# Side-chain swaps in a minibinder for an Rrf2 family transcriptional regulator

The target was an Rrf2 family transcriptional regulator: MLSKKTKYGLKALTFIARQEKGNKVQIATISESENISHKFLESILLTLRKAGFLGAKKGKGGGYYMLKEASEIKMTDVIRTLEGPIAMLPCVSLNYYEKCDDCPDEDACSVHKLMIQVRDNTLQVLRNNTLADLV

The starting minibinder was: NRTISPMERETLQWYEDMLQGAIGNPAIMRFYIEQVEAAAEDARDHPLTHAAYVEIAERWRRRLAQ

In silico complex, binder last:
Amino acid sequence: MLSKKTKYGLKALTFIARQEKGNKVQIATISESENISHKFLESILLTLRKAGFLGAKKGKGGGYYMLKEASEIKMTDVIRTLEGPIAMLPCVSLNYYEKCDDCPDEDACSVHKLMIQVRDNTLQVLRNNTLADLV
Amino acid sequence: NRTISPMERETLQWYEDMLQGAIGNPAIMRFYIEQVEAAAEDARDHPLTHAAYVEIAERWRRRLAQ
């Protein structure tokens, strides 16, 4: 499952990416438009800035802006950055994926095969889409 | 010792790619190094995966210190 942080991080990035090139976006504008609490949004934007997705300018005419083109930002890049090193996908965790060396039989373990297919298809969708697809 | 899974290899490669792209920006490099260090800690019960994350973190910390 995607965390609330990741959901709101994607919403914030998409909002900023929709702005005209050169426009900087104030946190209050994002907070109001996307209905995200200011404090939570501060934490999210700081993470995205530290990760190199966003720049920030202080003072008059300041705000947040994109450092990378939306077409260069894969969905997996954002999710891995915001969820941290372990969380990849909502449907299958890495720990759950490593159930045992010997599923009794690949044919007898059809549930395991289905879970792997769901994971792999989800990864394929995320890798094949960029932030530009959400703009 | 369990071998490193394809998913774990993809994650390891992703960190390499992010760190490679962060060359010239110590703050961004430090952010990703800290993420790799957290991943190593989370993987401490998986010796090969743990060692792979530790290797990445140590190598890039040495580069950051130069």

All structures and binding outcomes here were computed, with no measured affinities behind them.

## Helices 1 and 2 and the N-terminal loop

The first step, Phe31→Asp on the binder's helix 2, sent computed binding down. It replaced an aromatic ring with a small, charged group that is costly to bury. Neither version had a reliably placed complex, so a loss of hydrophobic surface was only a possible explanation.

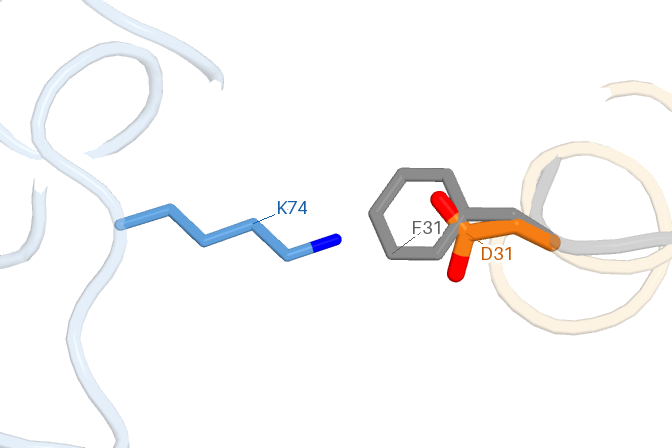
Phe31→Asp near target Lys74, with the old binder overlaid on the new pose, the old side chain in gray, the new one in orange and target residues in blue. These views use one predicted model apiece and draw its polar contacts as dashes; the description keeps to bonds found in a majority of the models.

Glu10→Asp, on helix 1, left the ranking about level. The swap kept the negative charge and shortened the side chain by one carbon. The binder's placement stayed uncertain, and the starting design remained the incumbent, the best so far.

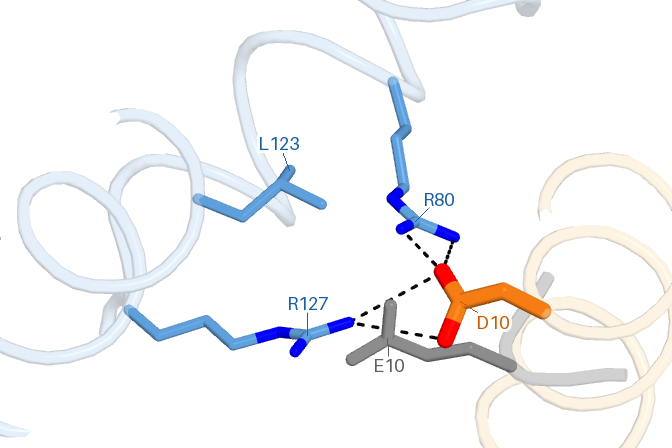
Glu10→Asp with target Arg80, Leu123 and Arg127.

At the same position, Glu10→Tyr ranked lower. Together with the neutral result for aspartate, this suggested that an acid suited the site better than a bulky ring, though there were no dependable contacts to confirm it.

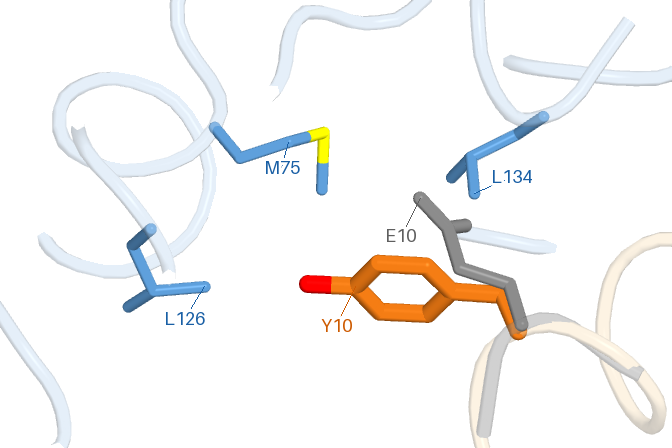
Glu10→Tyr with target Met75, Leu126 and Leu134, the old binder overlaid on the new pose.

Tyr32→Ile, on helix 2, was predicted to impair binding. A branched aliphatic group replaced a flat ring and its hydroxyl. With no trustworthy docking before or after, either loss might have mattered.

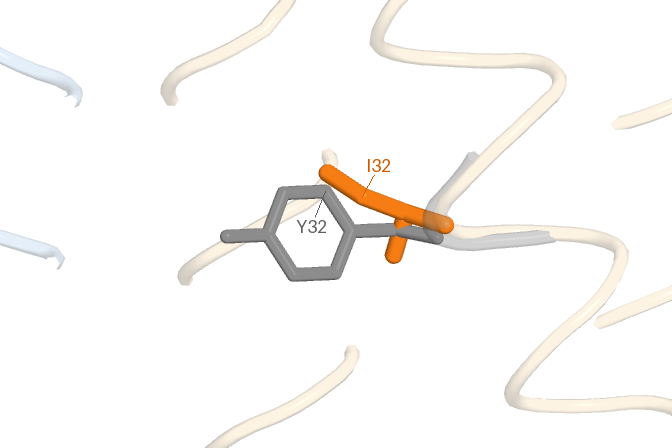
Tyr32→Ile, the old binder overlaid on the new pose, with no target residue near enough to draw.

Phe31→Thr was expected to give a weaker binder. The complex again went unresolved, but a neutral polar residue had now fallen short here as well as a charged one, hinting that phenylalanine's size or hydrophobicity was useful.

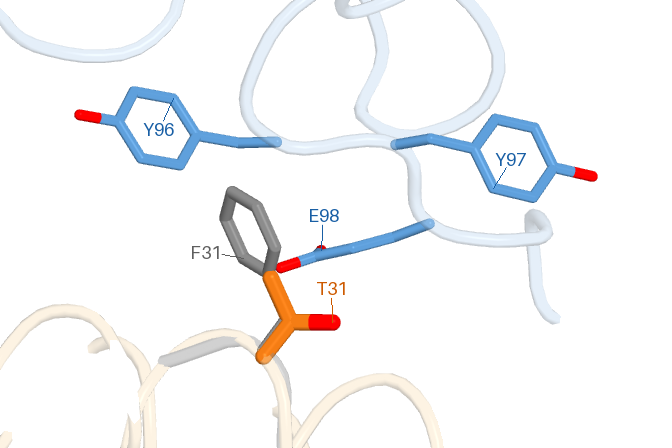
Phe31→Thr with target Tyr96, Tyr97 and Glu98, the old binder superimposed on the new pose.

With Met7→Asp, early in helix 1, computed binding fell. A flexible, greasy side chain became a short acid, but neither model was certain enough to show what it touched.

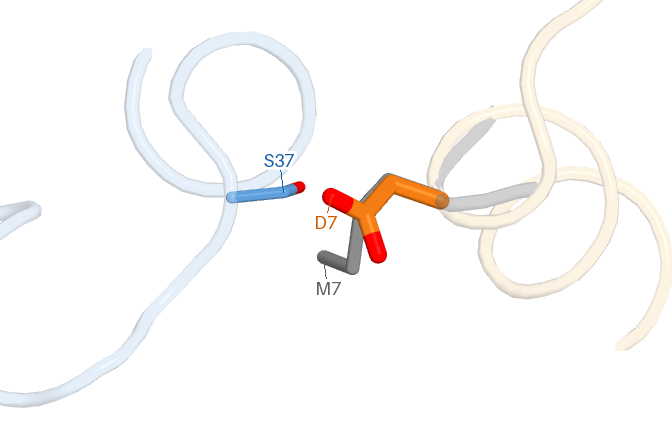
Met7→Asp near target Ser37, the old binder superimposed on the new pose.

Ser5→Ile, in the loop before helix 1, ranked below the incumbent, which was still the starting design. No reliable contacts explained this. Serine often caps the start of a helix with a hydrogen bond, a job isoleucine's side chain cannot do.

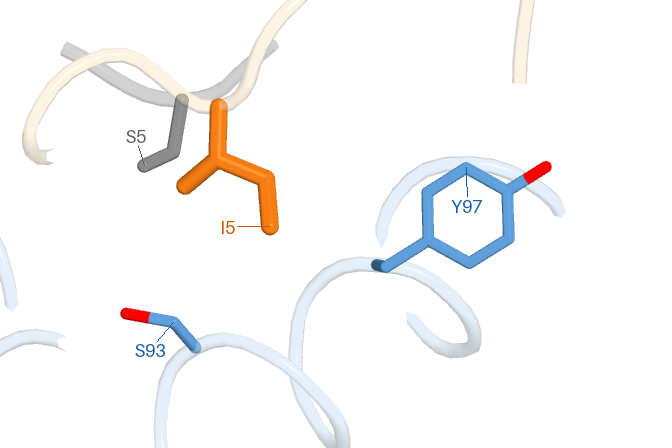
Ser5→Ile with target Ser93 and Tyr97, the old binder overlaid on the new pose.

## The two ends of helix 2

Ile28→Ser was predicted to improve binding. The isoleucine design had no settled placement, whereas Ser28, near the start of helix 2, hydrogen-bonded to the backbone of target Lys50 and Gly52. A small hydroxyl probably suited this exposed main chain, where a target helix gave way to a loop, better than a bulky hydrocarbon did. This variant became the incumbent.

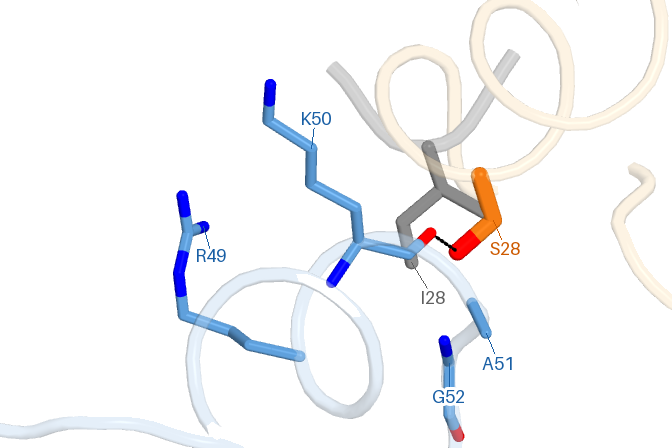
Ile28→Ser with target Arg49, Lys50, Ala51 and Gly52.

On that background, Asp42→Tyr raised computed binding. At the far end of helix 2, the aspartate had only grazed target Ile86, while the tyrosine lay against Tyr96 and Tyr97 in a target loop. Aromatic rings offer one another broad surfaces to bury, which likely explained the gain. The incumbent now carried Ser28 and Tyr42.

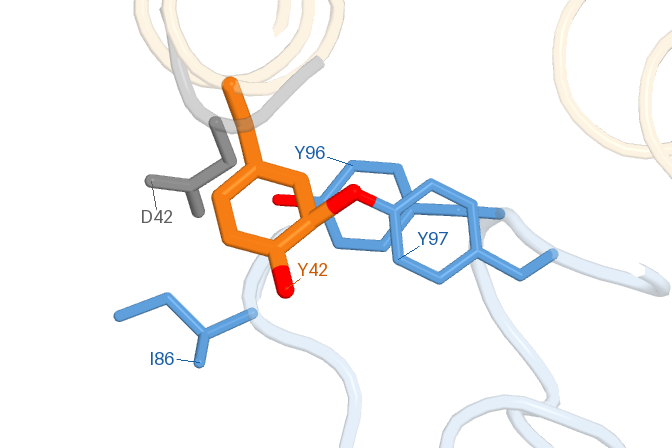
Asp42→Tyr with target Ile86, Tyr96 and Tyr97.

## Helix 3 and the N-terminal loop

Tyr53→Phe, which removed a hydroxyl from helix 3, was computed to be unfavorable. The tyrosine had brushed target Asn95; the phenylalanine settled against target Leu89, and the binder shifted. Binder Thr11 gained a hydrogen bond to the backbone of target Met88, while binder Tyr42 traded target Tyr96 for Ile86. The new contacts apparently did not repay the lost aromatic pairing.

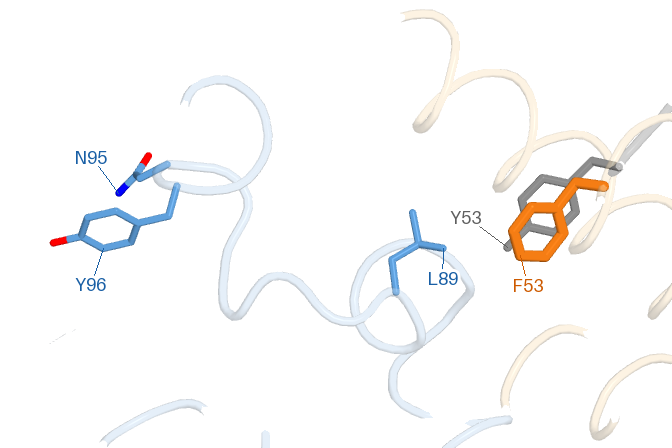
Tyr53→Phe with target Leu89, Asn95 and Tyr96.

The next step, Ser5→Asn, ranked lower. Serine had made no lasting contact with the target, and asparagine only just reached target Glu106. The binder moved, however: its Tyr32 lost a hydrogen bond to the backbone of target Ala51, and its Tyr42 again left target Tyr96 for Ile86. Since isoleucine had also ranked lower here, Ser5 may have helped by shaping the binder itself.

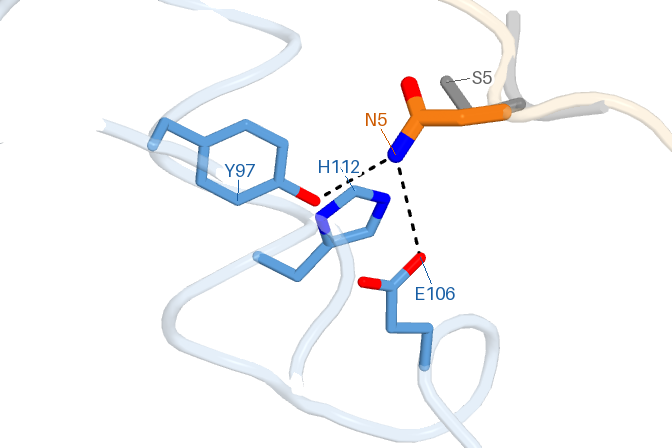
Ser5→Asn with target Tyr97, Glu106 and His112, the old binder overlaid on the new pose.

## The middle of helix 1

Thr11→Tyr made little difference to computed binding. Threonine had skimmed target Arg80, Leu94 and Asn95, whereas the larger ring rested on target Arg80 and Tyr96. The added packing brought no evident benefit, and the incumbent kept Thr11.

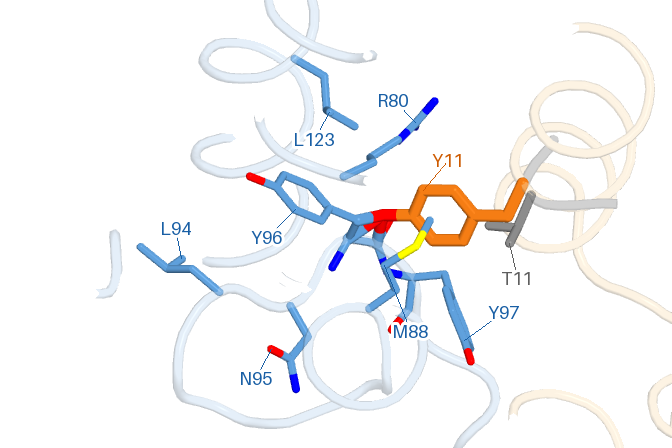
Thr11→Tyr among target residues including Arg80, Leu94, Asn95 and Tyr96.

One helical turn along, Tyr15→Met was expected to weaken binding. The tyrosine had no consistent target partner in that model. Methionine leaned on target Pro85, and binder Tyr42 picked up target Ile86. Contacts were gained, so they did not account for the decline, and Tyr15 stayed.

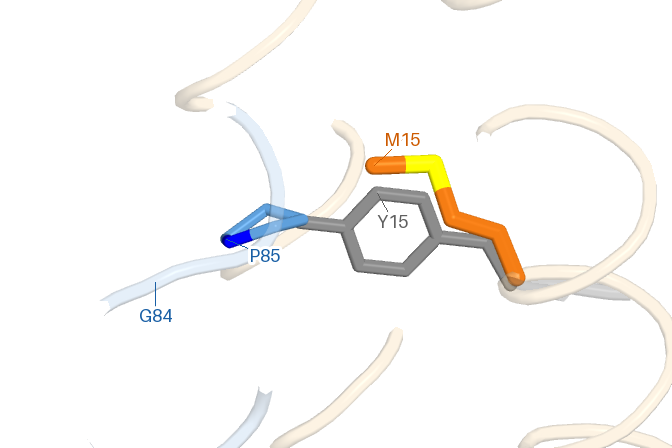
Tyr15→Met with target Gly84 and Pro85.

## Position 32 on helix 2

Tyr32→Trp sent computed binding sharply up. Both residues sat against target Ala51 and hydrogen-bonded to its backbone, while neighboring binder Phe31 lost its packing against target Thr47 and Thr81. The contacts alone therefore did not explain so large a gain. The broader indole may have covered the site more snugly, or presented its NH at a better angle than tyrosine's hydroxyl. Trp32 joined Ser28 and Tyr42 in the incumbent.

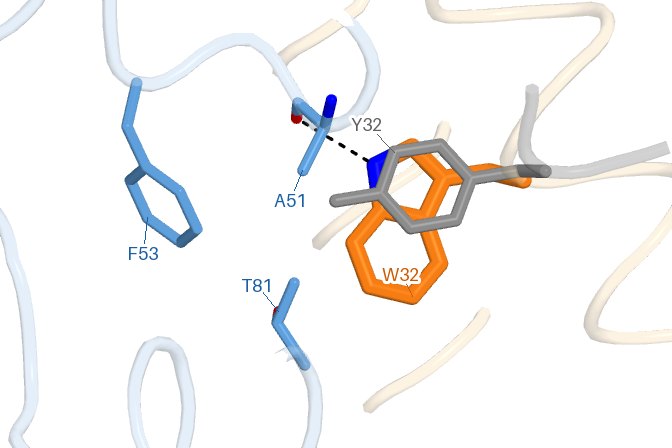
Tyr32→Trp with target Ala51, Phe53 and Thr81.

Trp32→Phe ranked far lower. The ring still met target Ala51 but had no donor for the backbone hydrogen bond, and the binder changed position. Its Phe31 regained target Thr47 and Thr81, and its Gln35 reached target Pro85. Meanwhile, binder Met7 and Thr11 came away from target Leu94, and binder Tyr15 lost a hydrogen bond to target Asn95 that was present in the incumbent. A ring with a donor seemed to help hold the whole interface in register, consistent with isoleucine's earlier showing against tyrosine. Trp32 was retained.

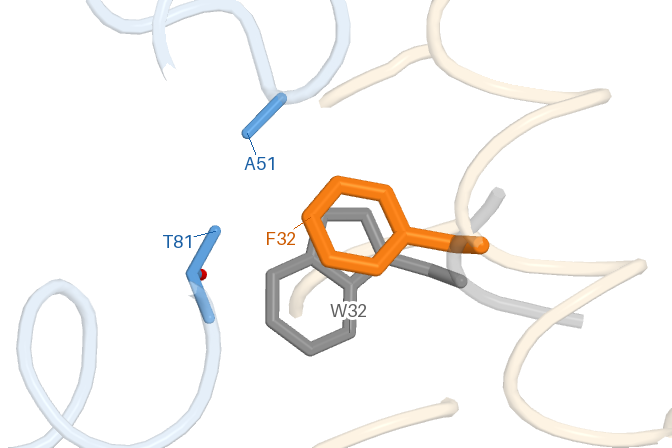
Trp32→Phe with target Ala51 and Thr81.

## Position 11 on helix 1

Thr11→Asp was predicted to impair binding. In the incumbent, threonine now hydrogen-bonded to target Arg80 and nestled against target Leu94. Aspartate kept the leucine contact and formed a salt bridge with the arginine. Stripping water from a carboxylate may have cost more than the bridge returned, which would fit the earlier tolerance of uncharged tyrosine. Thr11 stayed.

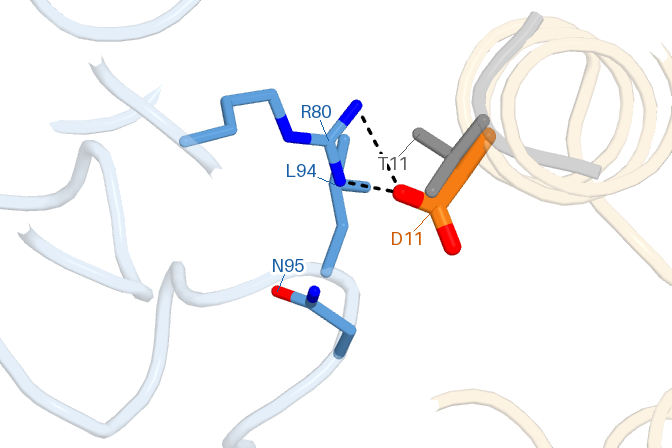
Thr11→Asp with target Arg80, Leu94 and Asn95.

## The whole interface

The best design overall carried Ile28→Ser/Tyr32→Trp/Asp42→Tyr and ranked far higher than the start, with a confidently predicted interface: NRTISPMERETLQWYEDMLQGAIGNPASMRFWIEQVEAAAEYARDHPLTHAAYVEIAERWRRRLAQ

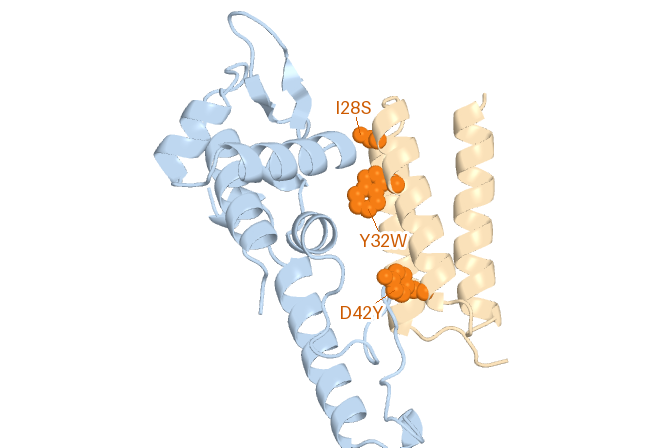
The final complex, with the target in pale blue, the binder in pale orange and side chains that differ from the start as orange spheres.

On binder helix 2, the predictions favored side chains that could pair with exposed target backbone: a small hydroxyl at 28, bonded to target Lys50, and a large aromatic donor at 32, bonded to target Ala51. They preferred phenylalanine to small polar residues at 31, against those same target residues. At 42 they favored an aromatic ring, which in the final model lay on target Tyr96 and Glu98, while binder His46 met target Tyr97.

On helix 1, the predictions favored hydrophobic Met7 against target Leu94, an acid at 10, where glutamate formed a salt bridge with target Arg127, and an uncharged residue at 11 beside target Arg80. Binder Tyr15 supplied a hydrogen bond to target Asn95. Binder Trp14 hydrogen-bonded to target Asp77 and rested against it and Arg80, and binder Met18 also covered Asp77. Like His46, these two were never varied, so their importance was inferred from the model alone.

The predictions argued against aspartate at binder positions 7, 11 or 31, against losing the donor at 32, and against the replacements tried for Ser5, Tyr15 and Tyr53, even though those residues scarcely met the target when swapped. Extra contacts alone did not ensure better computed binding, and it fell whenever a shift pulled binder Tyr42 off target Tyr96 or broke the hydrogen bond to target Ala51.